# A helical minibinder against a bacterial N-acetyltransferase

The starting design is a 69-residue minibinder that lays two helices against a bacterial N-acetyltransferase. All structures and binding outcomes described here come from computation, not from laboratory measurement.

Target sequence: MNENYTIEPLTMSDYPEVYQLWSETEGVGVGPTDSEARVAFYLERNPGMSFVARADGTIIGAVLCGHDGRRGYLHHLAVRPEWRGKGVGQALVEHCLDGLRQVGIARCNIFVYTHNLPGRAFWEHLGWKERSDLIVMSHDV

Starting design: SSLEKRIALLEEWLEKVKRELRETREEAARAGGPERRFLELEAGAYVRIGKEVTEKIRELKRRLAAAQQ

This is the structural model for those sequences.
């Protein structure tokens, strides 16, 4: 397997391949907010913050990143199974954190399902800290 | 080739985007109030997606032509 890849800005030209990757990745919850128009709005609101990893023309990883002016958020980090354990996810995350740092955002959050043990182990390995002093409360609008 | 595969996928994507744009505009024409406004914003997104994908296809075709020299 070729182990060379590049990290590139995620654009809507990448959408079909990225959506496929998300759909095939356990732990990524694909839903209505992942439609073409909604992802386009997200990228427009957060220009240059989201990335893909590409190897030999094929997307092997992706991540959405944005902020609300207070905190950063990563969503939908995904890496193809054959590329896991090779630093791809870490590289994607580092690009996102660098982008957030450049615009003055000092903290980034993620949401991970409690039963997604591989995902939790990944974030812990990168030094991310679980917040056990909060829960998420939601209301449809 | 890798470039040829990417171009073919993007051309399929562009055709879907054009179809989604037409359908969204038709739906907006039948809607009113906040629903119409939302559909018009969605149509705008498809216009912008279509422009981006068209430009990417042109870029990749130029790369393909250069690689075949």
């Amino acid at each position: 397997m070729n182990e060379n890849y590049t990290i590139e800005p995620l654009t809507m030209s990448d959408y079909p391949e990225v959506y496929q990757l998300w759909s095939e990745t356990e732990g990524v919850g694909v839903g209505p907010t992942d439609s073409e128009a909604r992802v386009a709005f997200y990228l427009e609101r957060n220009p240059g913050m989201s990335f893909v990893a590409r190897a030999d023309g094929t997307i092997i990883g992706a991540v959405l990143c944005g902020h609300d002016g207070r905190r950063g958020y990563l969503h939908h980090l995904a890496v193809r199974p054959e590329w896991r354990g090779k630093g791809v996810g870490q590289a994607l995350v580092e690009h996102c954190l660098d982008g957030l740092r450049q615009v003055g955002i000092a903290r980034c959050n993620i949401f991970v399902y409690t039963h997604n043990l591989p995902g939790r182990a990944f974030w812990e390995h990168l030094g991310w800290k679980e917040r056990s002093d909060l829960i998420v409360m939601s209301h449809d609008v | 080739s890798s470039l040829e595969k990417r171009i073919a996928l993007l051309e399929e994507w562009l055709e879907k985007v054009k179809r989604e744009l037409r359908e969204t505009r038709e739906e907006a024409a039948r809607a009113g109030g906040p629903e119409r406004r939302f559909l018009e914003l969605e149509a705008g997104a498809y216009v912008r997606i279509g422009k981006e994908v068209t430009e990417k296809i042109r870029e990749l075709k130029r790369r393909l032509a250069a690689a075949q020299q």

The binder's first helix runs past target Ser13, Tyr15 and Pro16 and forms a salt bridge with target Glu36. Its second helix covers target Met12, Ala37, Ala40 and Phe41, with polar contacts to target Thr11 and Glu44 on either side. Each mutant is made from the running best and compared with it.

## Phenylalanine in place of Trp13

With phenylalanine in place of Trp13, on the first helix, the binder is predicted to bind more tightly. The tryptophan packs against target Tyr15, Pro16 and Glu36 and hydrogen-bonds to the backbone of target Met12. Phenylalanine gives up that bond but keeps the packing.

Elsewhere, binder Leu9 gains contact with target Pro16, and binder Tyr46 with target Ala37, while binder Arg6 and Arg48 stop packing against target Arg54 and Glu44, respectively. The smaller ring may let the helices settle more comfortably. This mutant becomes the running best.

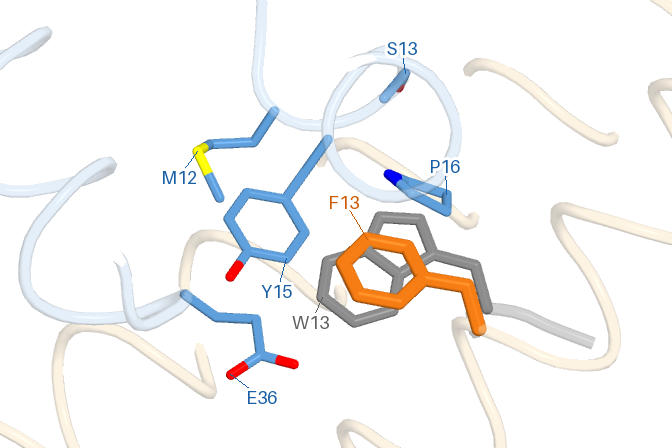
Phenylalanine (new, orange) in place of Trp13 (old, gray), with target Met12, Ser13, Tyr15, Pro16 and Glu36 (blue). These views use one predicted model apiece and draw its polar contacts as dashes; the discussion ignores those that don't recur across predictions.

## Valine in place of Glu52

Valine in place of Glu52, on the second helix, makes a far poorer predicted binder. The glutamate packs against target Met12 and hydrogen-bonds to target Thr11 and the backbone of Met12 and Ser13. Valine is short, cannot accept hydrogen bonds and holds no steady contact. The packing just gained by binder Leu9 and Tyr46 also disappears, suggesting that the glutamate anchors the wider interface.

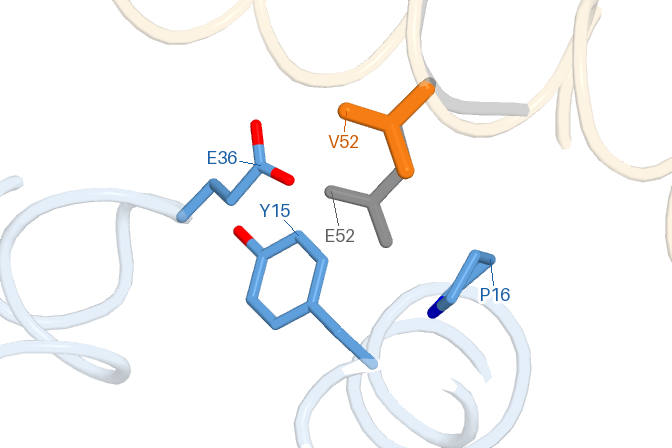
Valine in place of Glu52, with the old binder laid onto the new pose and target Tyr15, Pro16 and Glu36 drawn.

## Lysine in place of Ser2

Lysine in place of Ser2 leaves predicted binding about the same. The serine, at the start of the first helix, only grazes target Asp56, whereas lysine packs against it and forms a salt bridge. An exposed ion pair may gain little over the same charges surrounded by water. Ser2 stays.

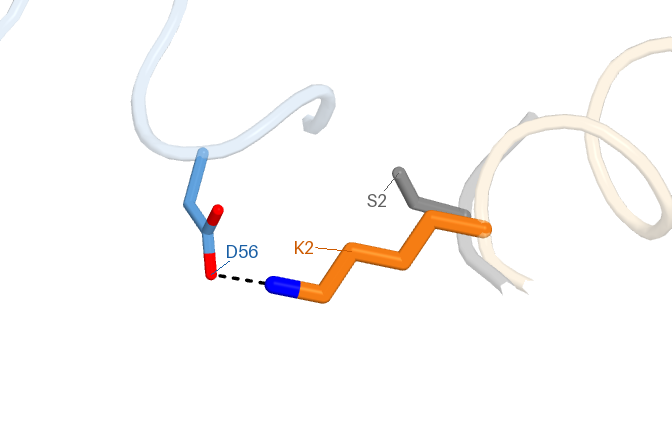
Lysine in place of Ser2, beside target Asp56.

## Alanine in place of Glu15

The mutant with alanine in place of Glu15 is about level by the score. Neither side chain at this first-helix position makes lasting contact with the target, which probably explains the tolerance. The substitution is not kept.

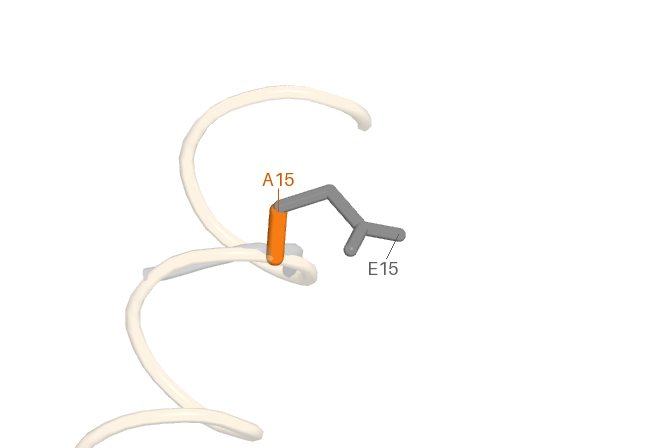
Alanine in place of Glu15, with no target residue near enough to draw.

## Glutamine in place of Arg6

With glutamine in place of Arg6, the binder is predicted to bind more weakly. This first-helix arginine lies near the like-charged target Arg54, so a neutral residue could be expected to relieve repulsion. Yet glutamine only brushes target Arg54 and Gly57. Arginine's reach or charge may be worth more than the repulsion costs.

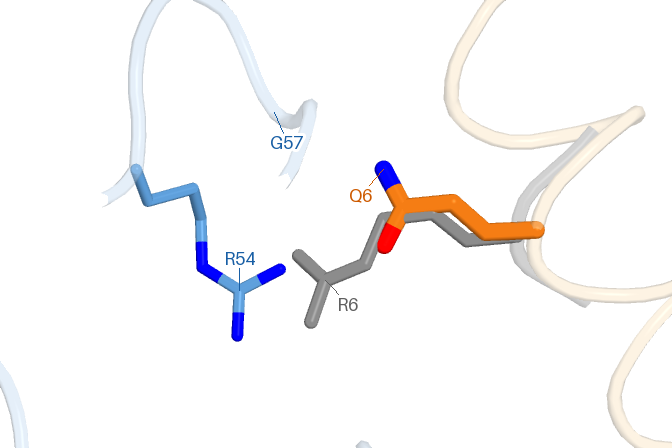
Glutamine in place of Arg6, near target Arg54 and Gly57.

## Glutamate in place of Lys16

Glutamate in place of Lys16 is far inferior by the score. The lysine, on the first helix, forms a salt bridge with target Glu36. The mutant cannot be placed on the target with confidence, so its contacts are unknown, but turning an attractive pair into neighboring negative charges is a likely cause.

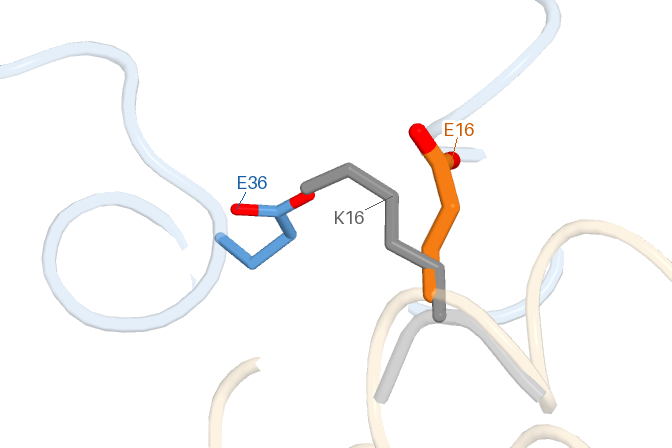
Glutamate in place of Lys16, laid onto the earlier design's pose beside target Glu36.

## Tyrosine in place of Leu9

A mutant with tyrosine in place of Leu9 is predicted to bind much worse. The leucine rests on target Pro16 and Glu17 from the first helix. With tyrosine, no reliable binding arrangement emerges. Its long, rigid ring may not fit the space that leucine occupies.

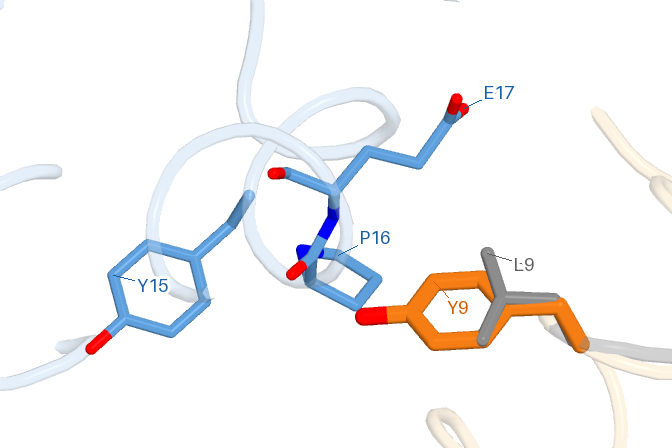
Tyrosine in place of Leu9, laid onto the earlier design's pose with target Tyr15, Pro16 and Glu17.

## Aspartate in place of Glu52

Aspartate in place of Glu52 gives a much poorer predicted binder. It keeps the negative charge but has none of glutamate's steady contacts with target Thr11, Met12 and Ser13. Being one methylene shorter, it probably cannot bring its carboxylate within hydrogen-bonding distance. Charge alone does not suffice here.

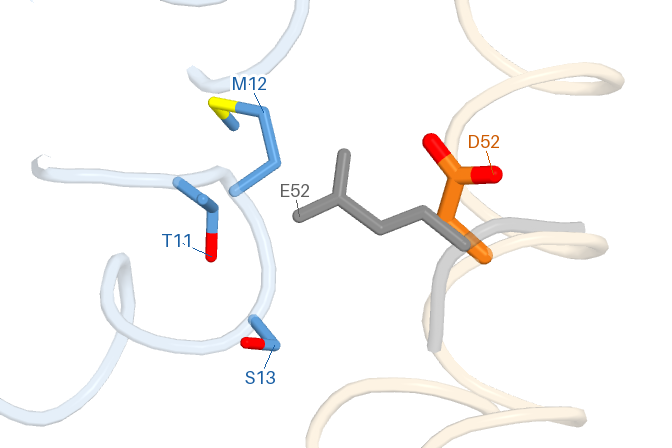
Aspartate in place of Glu52, with target Thr11, Met12 and Ser13.

## Leucine in place of Glu20

Leucine in place of Glu20 is superior by the score. The glutamate, on the first helix, has no steady target contact, and leucine only just reaches target Glu36. So light a touch hardly explains the gain. Removing a negative charge near that acidic residue may help, as may leucine's preference for helices. The running best now carries Phe13 and Leu20.

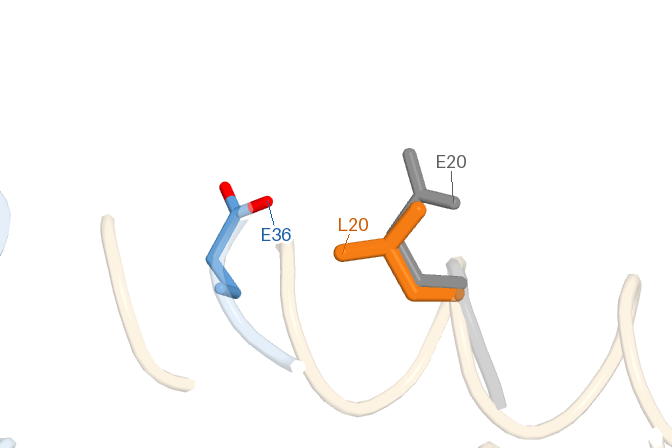
Leucine in place of Glu20, near target Glu36.

## Asparagine in place of Lys56

With asparagine in place of Lys56, on the second helix, the binder is predicted to bind worse. Both side chains pack against target Ser13, and asparagine adds a hydrogen bond to it, so the contacts do not account for the decline. Asparagine's poorer fit to a helix, or the lost positive charge, could outweigh the new bond.

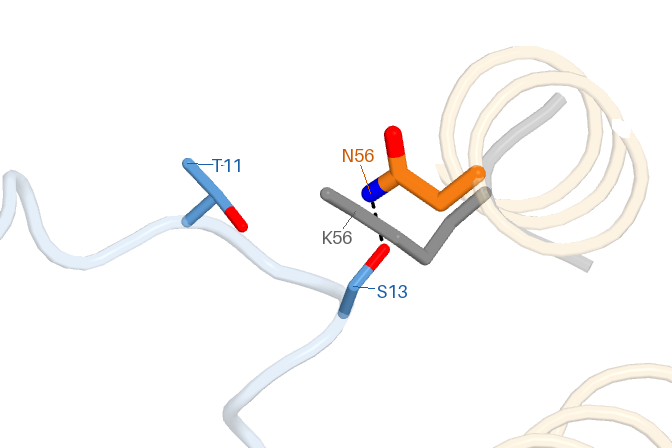
Asparagine in place of Lys56, with target Thr11 and Ser13.

## Tyrosine in place of Leu9, with Leu20 present

In this background, tyrosine in place of Leu9 is again far inferior by the score. Where leucine sits on target Pro16 and Glu17, tyrosine packs against target Tyr15, Pro16 and Glu36 and hydrogen-bonds to Glu36, and the whole binder shifts.

Binder Arg6 picks up contacts with target Ser13 and Asp14, but binder Phe13 leaves target Tyr15 and Pro16, and binder Glu42 leaves target Ala37. The tyrosine appears to take over Phe13's site, making new contacts at the expense of the overall fit.

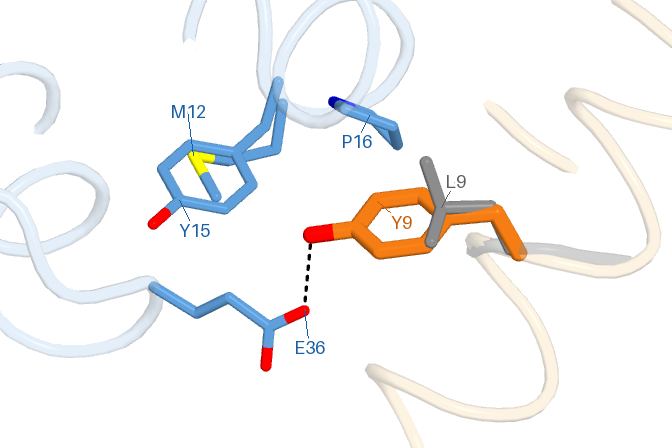
Tyrosine in place of Leu9, with the old binder laid onto the new pose and target Met12, Tyr15, Pro16 and Glu36 drawn.

## Histidine in place of Glu52

The mutant with histidine in place of Glu52 is predicted to bind far more weakly. Its position on the target is too uncertain to assign contacts. Histidine can form hydrogen bonds, but its ring probably cannot match a carboxylate's fit against target Thr11 and the adjoining backbone. As with valine and aspartate, what seems to be missing is glutamate's combination of reach and hydrogen-bond acceptors.

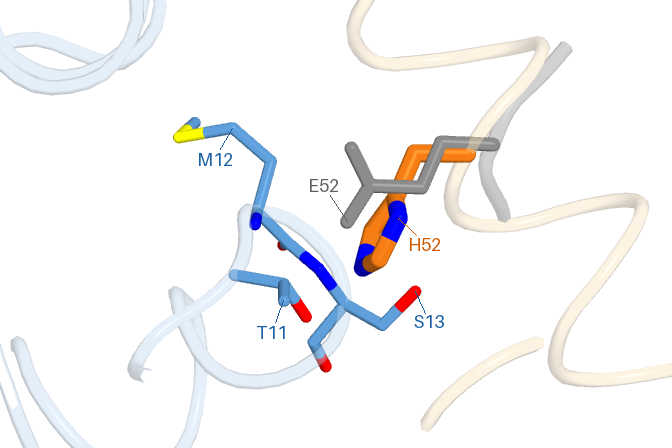
Histidine in place of Glu52, laid onto the earlier design's pose with target Thr11, Met12 and Ser13.

## Serine in place of Ala45

Serine in place of Ala45 makes a poorer predicted binder. From the second helix, the alanine packs against target Ala37 and Phe41, while serine retains only the Ala37 contact. A polar hydroxyl is probably ill suited to this nonpolar patch.

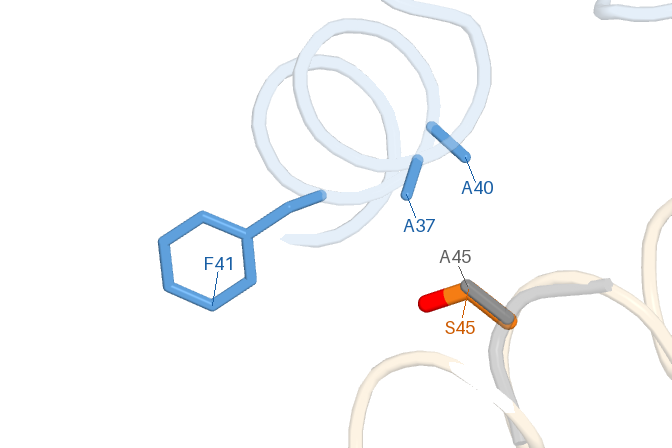
Serine in place of Ala45, facing target Ala37, Ala40 and Phe41.

## Arginine in place of Phe38

Arginine in place of the binder's Phe38 is inferior by the score. This second-helix phenylalanine makes only glancing contact with the target's Arg38, and the new arginine makes no steady contact. Repulsion between the arginines is plausible, though the contacts leave the cause open.

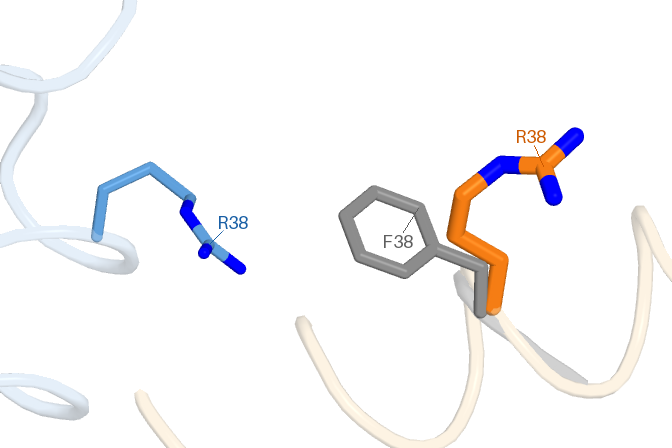
Arginine in place of binder Phe38, near target Arg38.

## Glycine in place of Ala45

With glycine in place of Ala45, the binder is predicted to bind more weakly. Packing against target Ala37 and Phe41 vanishes with the methyl group. Binder Leu9 also loses touch with target Glu17, and a new salt bridge between binder Glu42 and target Arg38 does not compensate. Glycine can loosen a helix, but the serine and glycine results together suggest that the small nonpolar contact matters.

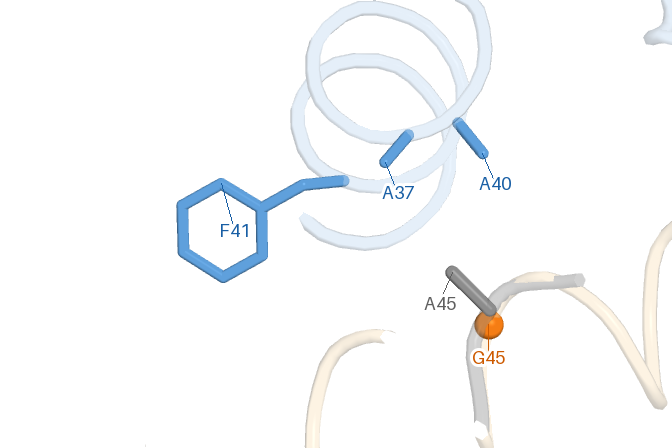
Glycine in place of Ala45, facing target Ala37, Ala40 and Phe41.

## Serine in place of Arg6

Serine in place of Arg6 is predicted to bind far worse. In the running best, the arginine packs against target Gly57 while lying close to target Arg54. Serine holds no steady contact, and binder Leu9 loses its packing against target Glu17. The mid-length glutamine costs less, which points to reach, although both substitutions also remove a positive charge.

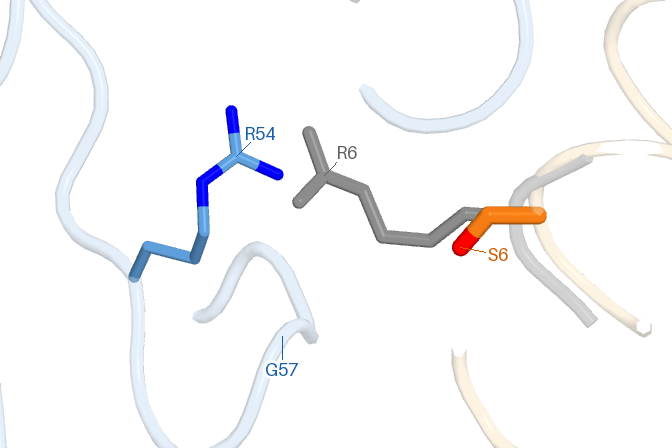
Serine in place of Arg6, near target Arg54 and Gly57.

## The final design

The best design overall has phenylalanine in place of Trp13 and leucine in place of Glu20. It is a far better predicted binder than the starting design, and its interface is modelled with confidence.

Final design: SSLEKRIALLEEFLEKVKRLLRETREEAARAGGPERRFLELEAGAYVRIGKEVTEKIRELKRRLAAAQQ

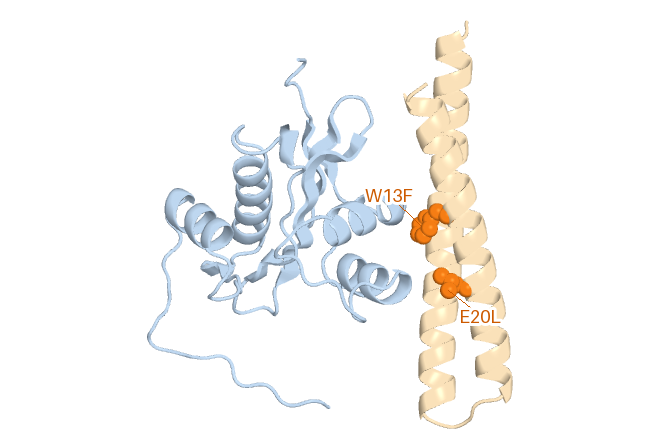
The final complex, with the target pale blue, the binder pale orange and the side chains that differ from the start as orange spheres.

## What this target wants from a binder

The predictions favor a glutamate at binder position 52, reaching target Thr11 and the backbone of Met12 and Ser13, and a lysine at 16, paired with target Glu36. For packing, they favor phenylalanine at 13 against target Tyr15 and Pro16, leucine at 9 against target Pro16 and Glu17, and alanine at 45 against target Ala37 and Phe41. Binder Leu10, Glu42, Tyr46, Arg48 and Ile49 also contact the target, but their preferences are untested.

Around the edges, the predictions favor the binder's long Arg6 and Lys56, along with Leu20 and Phe38, while positions 2 and 15 tolerate the substitutions tried. They argue against negative charge near target Glu36, a bulky ring at binder position 9, arginine at 38, serine or glycine at 45, and a shorter or ring-shaped side chain at 52. An added hydrogen bond or salt bridge does not by itself improve predicted binding.